Swaps in a minibinder against UDP-3-O-(3-hydroxymyristoyl)glucosamine N-acyltransferase

The target was UDP-3-O-(3-hydroxymyristoyl)glucosamine N-acyltransferase from Micrococcales, possibly a single domain of it.

Target sequence: MRRIPRKVEVEDEFGHVTRYVRHDNGEGYASPRASVHVDAVVEPGAYVEEGAHVAARARVGRYSWIDVDAVVGSGASIGAGVHVGRRGHVGAGARIGAHARLGHDVHVAPGAVVEPDEIVPSGTEVLPAVRRTAAAA

Starting binder: MTAEEIEKEYEKEFKKAKKEVKDKGLLRLYRANFIWFYENAEDEEDVEDLKELLEILKKLMKR

Structure prediction before any mutation:
């Protein structure tokens, strides 16, 4: 297994270069201007953009993109290949299925679940599902 | 599939994605990931990364 570089630069089609630094926990990348908690896991090939916040114990799966100013709440789980759009908010403990795409300004309530491959339109509020199994029934 | 076969398919799909996908920011990251993982692939676990990157690209164009 080859070592993932400490730094990477990615150029867009207009010649703009964005720089990312490897996050120690998981070896994914984050902008120096992002806020990624040391206990968060950012997996290989994932990118966290400037202004984004990834809270303690959150997990960002392989190849996922946490866009500019997005928030991933504490203990939230982002699956592989997910895009969390600009200014998106993934609530604490929420679970985002692999390959889901969240548009800009999407708000996922704490503990809510987004299914794999789901396309969530921009501006949507995803509410928690009603749990079918009750502990005191 | 070999890494070379995956790369060939990836480039074919990427050309389609460039024409169909409006969000170019996402495409730049997918391409950067694929290029690095392809150029540094050493074993079968590395080939599995390439397969997943190809799958993600294909799903991006899904409607």
């Amino acid at each position: 297994m080859r070592r993932i570089p400490r730094k990477v630069e990615v150029e867009d089609e207009f010649g703009h270069v964005t720089r990312y630094v490897r996050h120690d926990n998981g070896e994914g990348y984050a902008s120096p201007r992002a806020s990624v908690h040391v206990d968060a896991v950012v997996e290989p090939g994932a990118y966290v953009e400037e202004g984004a916040h990834v809270a303690a114990r959150a997990r960002v799966g392989r190849y996922s993109w946490i866009d500019v100013d997005a928030v991933v709440g504490s203990g939230a789980s982002i699956g592989a290949g997910v895009h969390v759009g600009r200014r998106g908010h993934v609530g604490a403990g929420a679970r985002i299925g692999a390959h889901a795409r969240l548009g800009h300004d999407v708000h996922v309530a704490p503990g809510a679940v987004v299914e794999p491959d789901e396309i969530v339109p921009s501006g949507t509020e995803v509410l928690p599902a009603v749990r079918r199994t009750a502990a005191a029934a | 599939m070999t890494a070379e076969e995956i790369e060939k398919e990836y480039e074919k799909e990427f050309k389609k994605a460039k024409k169909e996908v409006k969000d170019k920011g996402l495409l730049r990251l997918y391409r950067a990931n694929f290029i690095w993982f392809y150029e540094n692939a050493e074993d079968e676990e590395d080939v599995e990364d390439l397969k997943e990157l190809l799958e993600i690209l294909k799903k991006l164009m899904k409607r």

Every structure and every effect on binding here was predicted by computer, and none was measured.

Trial 1. What was modeled first was Tyr30→Gln + Arg63→Gln, and it appeared to enhance binding. Position 30, in the binder's second helix, had no lasting target contact either way. At the binder's tail, Arg63 had none either, but Gln63 lay against target Arg101 and Ile119. Removing a positive charge near that arginine may have helped, though neither swap was tried alone. The pair became the running best.

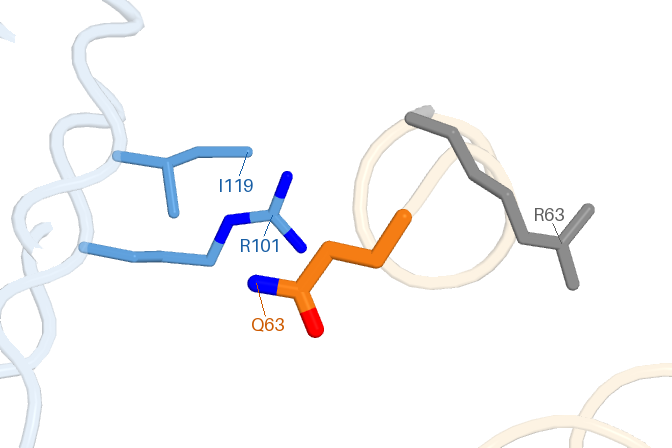
Arg63→Gln beside target Arg101 and Ile119, with the old side chain gray, the new one orange and target residues blue. Only one of the repeated predictions is pictured each time, with dashes for its possible hydrogen bonds; the text goes by what most predictions agree on, which may be fewer bonds.

Trial 2. With Leu60→Val in place, the binder was predicted to roughly match the running best. In the third helix, leucine had rested on target Arg101, which the shorter valine only grazed. Binder Gln63 gained a hydrogen bond to that arginine, perhaps compensating. Leucine stayed.

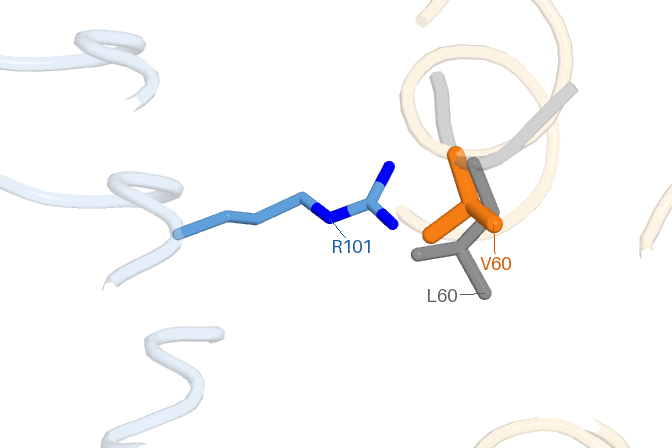
Leu60→Val near target Arg101.

Trial 3. The thing to know about Asp46→His is that it weakened the predicted interaction. This third-helix aspartate had formed a salt bridge with target Arg2, whereas histidine just brushed target Met1. The lost charge pairing was the likely cost, and aspartate stayed.

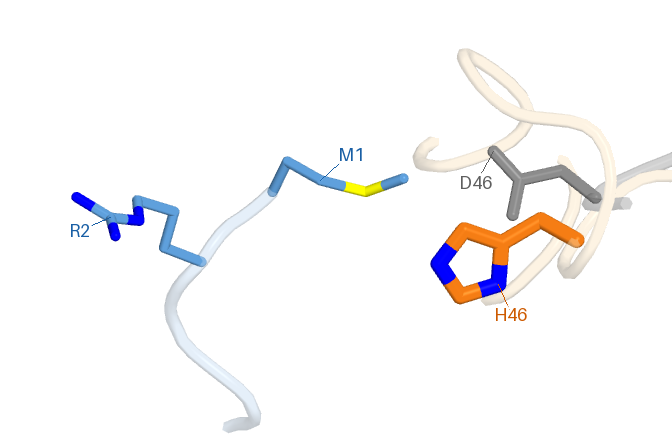
Asp46→His near target Met1 and Arg2.

Trial 4. The binder bearing Leu26→Thr + Gln63→Val was expected to stick about as well as the running best. In the second helix, Leu26 had touched target Trp65 and His83, while threonine reached only Trp65. At the tail, valine lost target Arg101 and hardly met Ile119. The swaps may have been harmless or may have offset each other, and neither was kept.

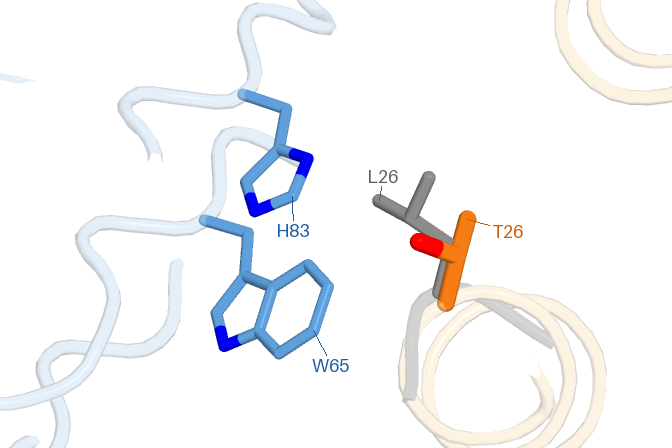
Leu26→Thr near target Trp65 and His83.

Trial 5. Next came Lys18→Gln + Lys59→Gln, which appeared to impair binding in the model. Position 18, in the first helix, stayed clear of the target. Third-helix Lys59 had made a salt bridge to target Asp117 and hydrogen bonds to target His99 and, through backbone, Arg101. Glutamine merely leaned on His99. That made position 59 the likelier cause, and both swaps were dropped.

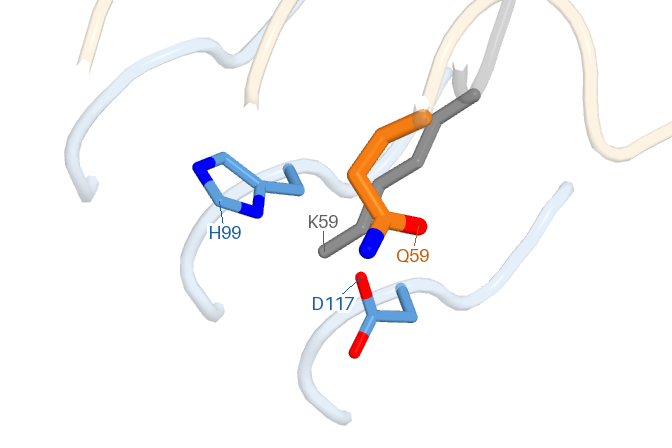
Lys59→Gln near target His99 and Asp117.

Trial 6. With Ala41→Lys + Lys59→Arg in place, the binder came out about level with the running best in predicted binding. Lys41, in a loop, skimmed target Arg2, where alanine had made no regular contact. Arg59 lost the lysine's hydrogen bonds but still touched target His99 and paired with Asp117. Together with the previous trial, this suggested that positive charge mattered at 59. Neither swap was kept.

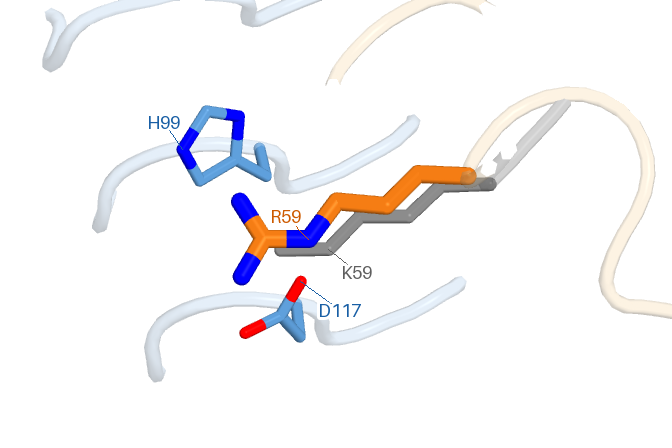
Lys59→Arg near target His99 and Asp117.

Trial 7. The thing about Leu26→Ser is that it greatly strengthened the predicted interaction. Serine kept the leucine's contact with target Trp65 and gave up His83. New hydrogen bonds joined binder Asp23 to target His83, binder Gln30 to the backbone of target Tyr63, and binder Asn33 to target Tyr47. Meanwhile, binder Arg28 lost its bonds to target Tyr20 and Glu49.

A smaller side chain may have let the helix settle differently. Threonine had brought no such gain, but it is bulkier and had come with another swap. The serine variant became the running best.

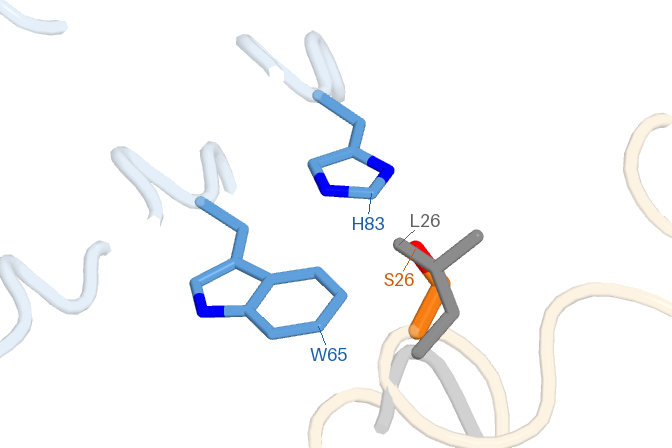
Leu26→Ser near target Trp65 and His83.

Trial 8. The binder bearing Phe37→Thr + Glu52→Ala was predicted to stick about as well as the running best. Second-helix Phe37 had nestled among target Arg2, Pro44, Gly45 and Tyr63, whereas threonine only skimmed Arg2. In the third helix, alanine kept little of the glutamate's contact with target Tyr63. The contacts did not explain why so much trimming was tolerated. Neither swap was kept.

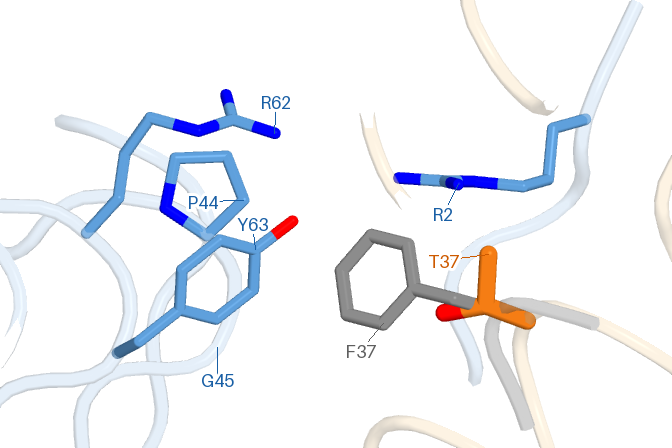
Phe37→Thr near target Arg2, Pro44, Gly45, Arg62 and Tyr63.

Trial 9. What was modeled here was Leu60→Ile, and it appeared to impair binding severely. Both side chains only grazed target Arg101. Elsewhere, binder Asp23 lost its hydrogen bond to target His83, and binder Arg28 regained target Tyr20 and Glu49, hinting at a slide toward the earlier arrangement. Nothing at position 60 explained the size of the drop, and valine, similarly branched, had been tolerated before Ser26 arrived. Leucine stayed.

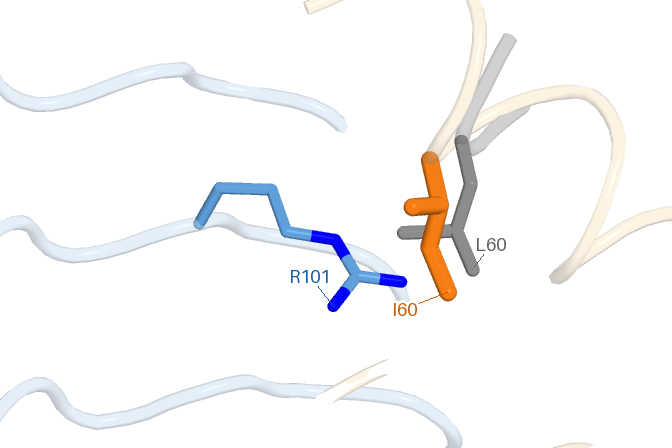
Leu60→Ile near target Arg101.

Trial 10. With Asp23→Gln in place, the binder was predicted to underperform the running best. From the loop before the second helix, aspartate had hydrogen-bonded to target His83 and formed a salt bridge with Arg101. Neutral glutamine made neither bond and simply lay against target Trp65 and His83. The site seemed to want an acid, and aspartate stayed.

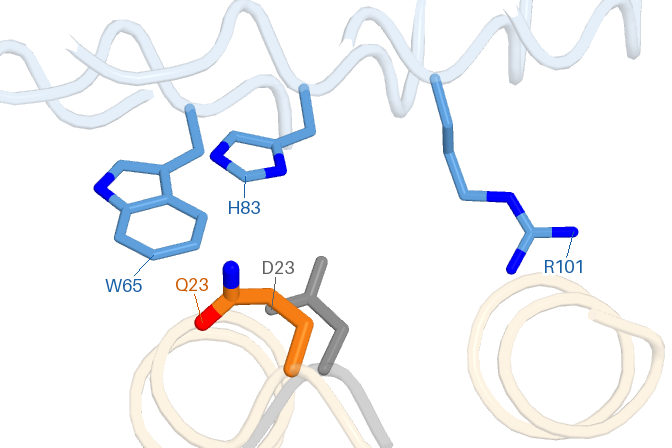
Asp23→Gln near target Trp65, His83 and Arg101.

Trial 11. The thing to know about Gly25→Phe + Asp49→Gln is that it sharply weakened the predicted interaction, leaving no reliable placement for the binder. Second-helix Gly25 had sat just within reach of target Trp65, so a ring there may have collided. Third-helix Asp49 had paired with target Arg2 and Arg62 and hydrogen-bonded to Tyr63. Either swap could have been responsible, and both were dropped.

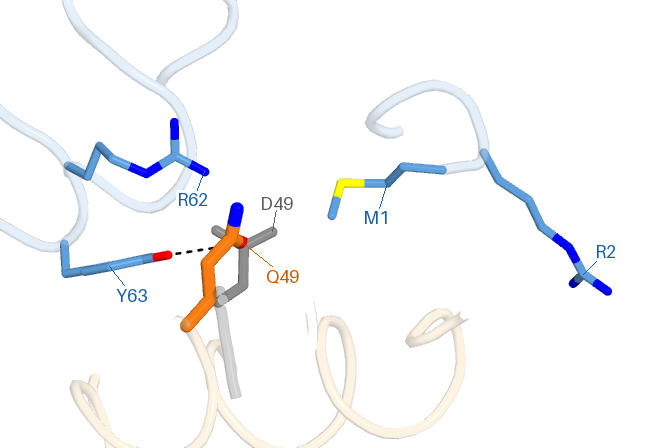
Asp49→Gln near target Met1, Arg2, Arg62 and Tyr63.

Trial 12. The binder bearing Asp49→Trp was expected to hold on about as well as the running best. Tryptophan traded the aspartate's polar bonds for contact with target Pro44 and Arg62. Binder Glu52 picked up a salt bridge to target Arg62 and a hydrogen bond to Tyr63, apparently filling in. So charge at 49 looked dispensable, casting more suspicion on Phe25 in the previous trial. Aspartate stayed.

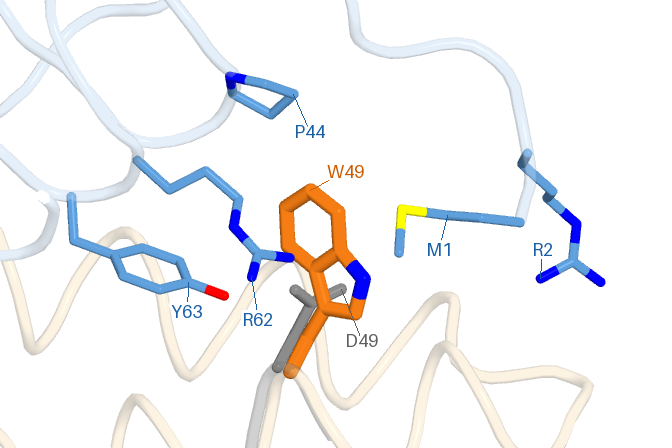
Asp49→Trp near target Met1, Arg2, Pro44, Arg62 and Tyr63.

Trial 13. Then came Leu29→Val + Leu53→Asn, which appeared to damage binding badly, with the model unable to settle on a complex. Second-helix Leu29 had fitted against target Val10, Tyr47 and Trp65, and third-helix Leu53 against target Tyr63. Shortening one and making the other polar plausibly eroded the hydrophobic contact, though their shares were unknown. Both leucines stayed.

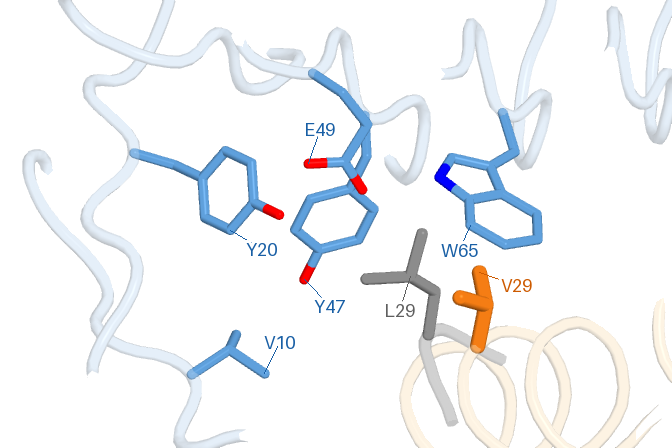
Leu29→Val near target Val10, Tyr20, Tyr47, Glu49 and Trp65.

Trial 14. With Asp23→Arg + Leu53→Phe in place, predicted binding fell far below the running best, again without a trustworthy bound structure. Arginine put a positive charge where aspartate had engaged target Arg101 and His83, and phenylalanine may have been too large for the leucine's place against target Tyr63. The first explanation agreed with trial 10, but neither swap was isolated. Both were dropped.

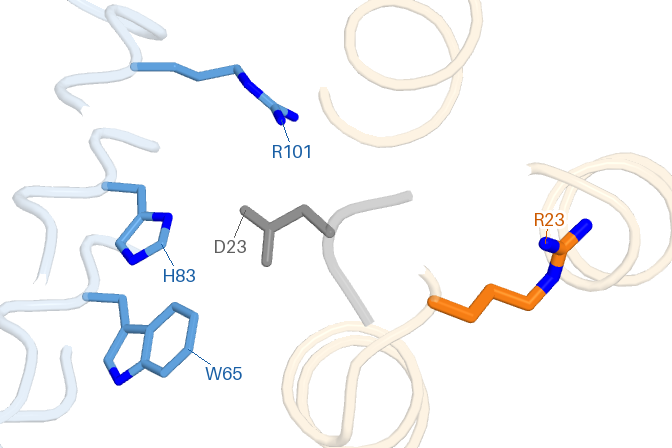
Asp23→Arg, laid onto the earlier design's pose, near target Trp65, His83 and Arg101.

Trial 15. As for Asp46→Trp, it weakened the predicted interaction. Tryptophan lay against target Arg2 but could not replace the aspartate's salt bridge. As with histidine, a ring seemed a poor substitute for the negative charge, and aspartate stayed.

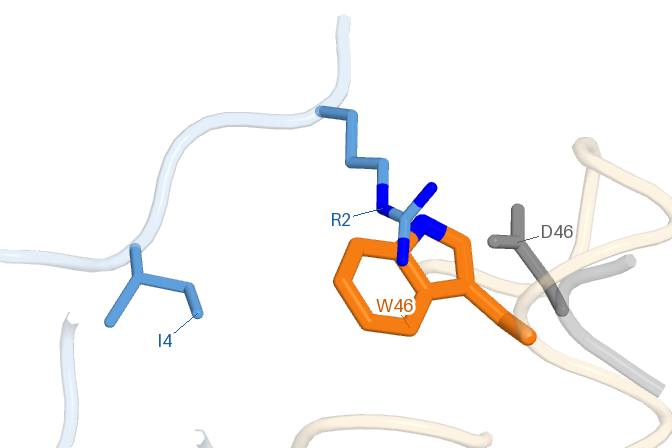
Asp46→Trp near target Arg2 and Ile4.

Trial 16. The binder bearing Trp36→Leu + Ile56→Val was predicted to stick better than the running best. Second-helix Trp36 had stretched along target Arg2, Arg3, Ile4 and Pro5, whereas leucine met Pro5 and Tyr29. In the third helix, Val56 kept target Tyr63 and let go of Gly81. Binder Glu52 gained bonds to target Arg62 and Tyr63, while binder Asp49 lost its hydrogen bond to that tyrosine. Binder Gln63 also bonded to the backbone of target His99. Less bulk may have allowed a closer fit, though neither swap could be credited alone. Both were kept.

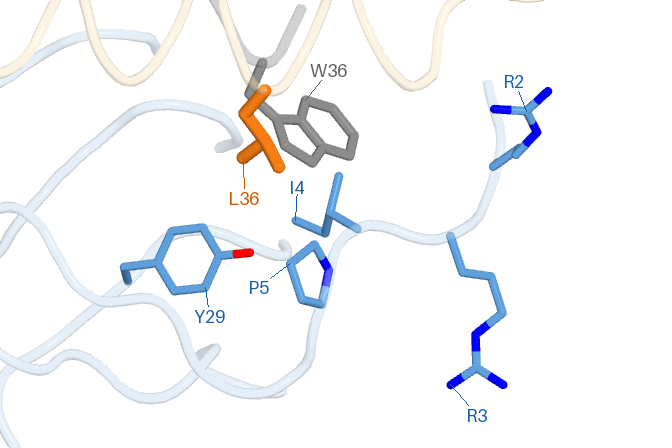
Trp36→Leu near target Arg2, Arg3, Ile4, Pro5 and Tyr29.

That last variant was the best overall, carrying Leu26→Ser + Tyr30→Gln + Trp36→Leu + Ile56→Val + Arg63→Gln. Its predicted binding was far better than the starting binder's, and its interface was modeled with confidence.

Final binder: MTAEEIEKEYEKEFKKAKKEVKDKGSLRLQRANFILFYENAEDEEDVEDLKELLEVLKKLMKQ

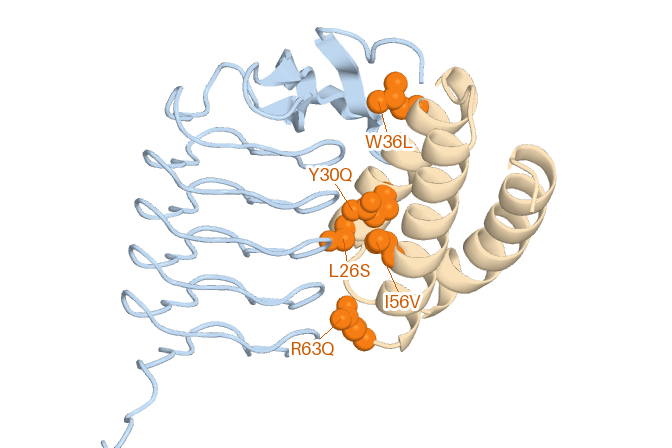
The whole final complex, with the target pale blue, the binder pale orange and the side chains that differ from the start as orange spheres.

So what did this target want? The predictions favored a hydrophobic center, with binder Leu29 against target Val10, Tyr47 and Trp65, and binder Leu53 and Val56 against target Tyr63. Modest bulk seemed enough at binder positions 36 and 56. Above all, they favored a small serine at 26, which in the final model hydrogen-bonded to target Arg101.

Around that center, the predictions favored complementary charges: an acid at binder 23 for target His83 and Arg101, an acid at binder 46 near target Met1 and Arg2, and a positive side chain at binder 59 for target Asp117. Binder Gln30, Asn33 and Gln63 supplied hydrogen bonds, including to the target's backbone. Binder positions 37, 49 and 52 were more forgiving.

The predictions argued against giving up the acids at 23 and 46, and against isoleucine at 60. Less certainly, since these swaps came in pairs, they discouraged a large ring at 25, a neutral residue at 59, and replacing the leucines at 29 and 53.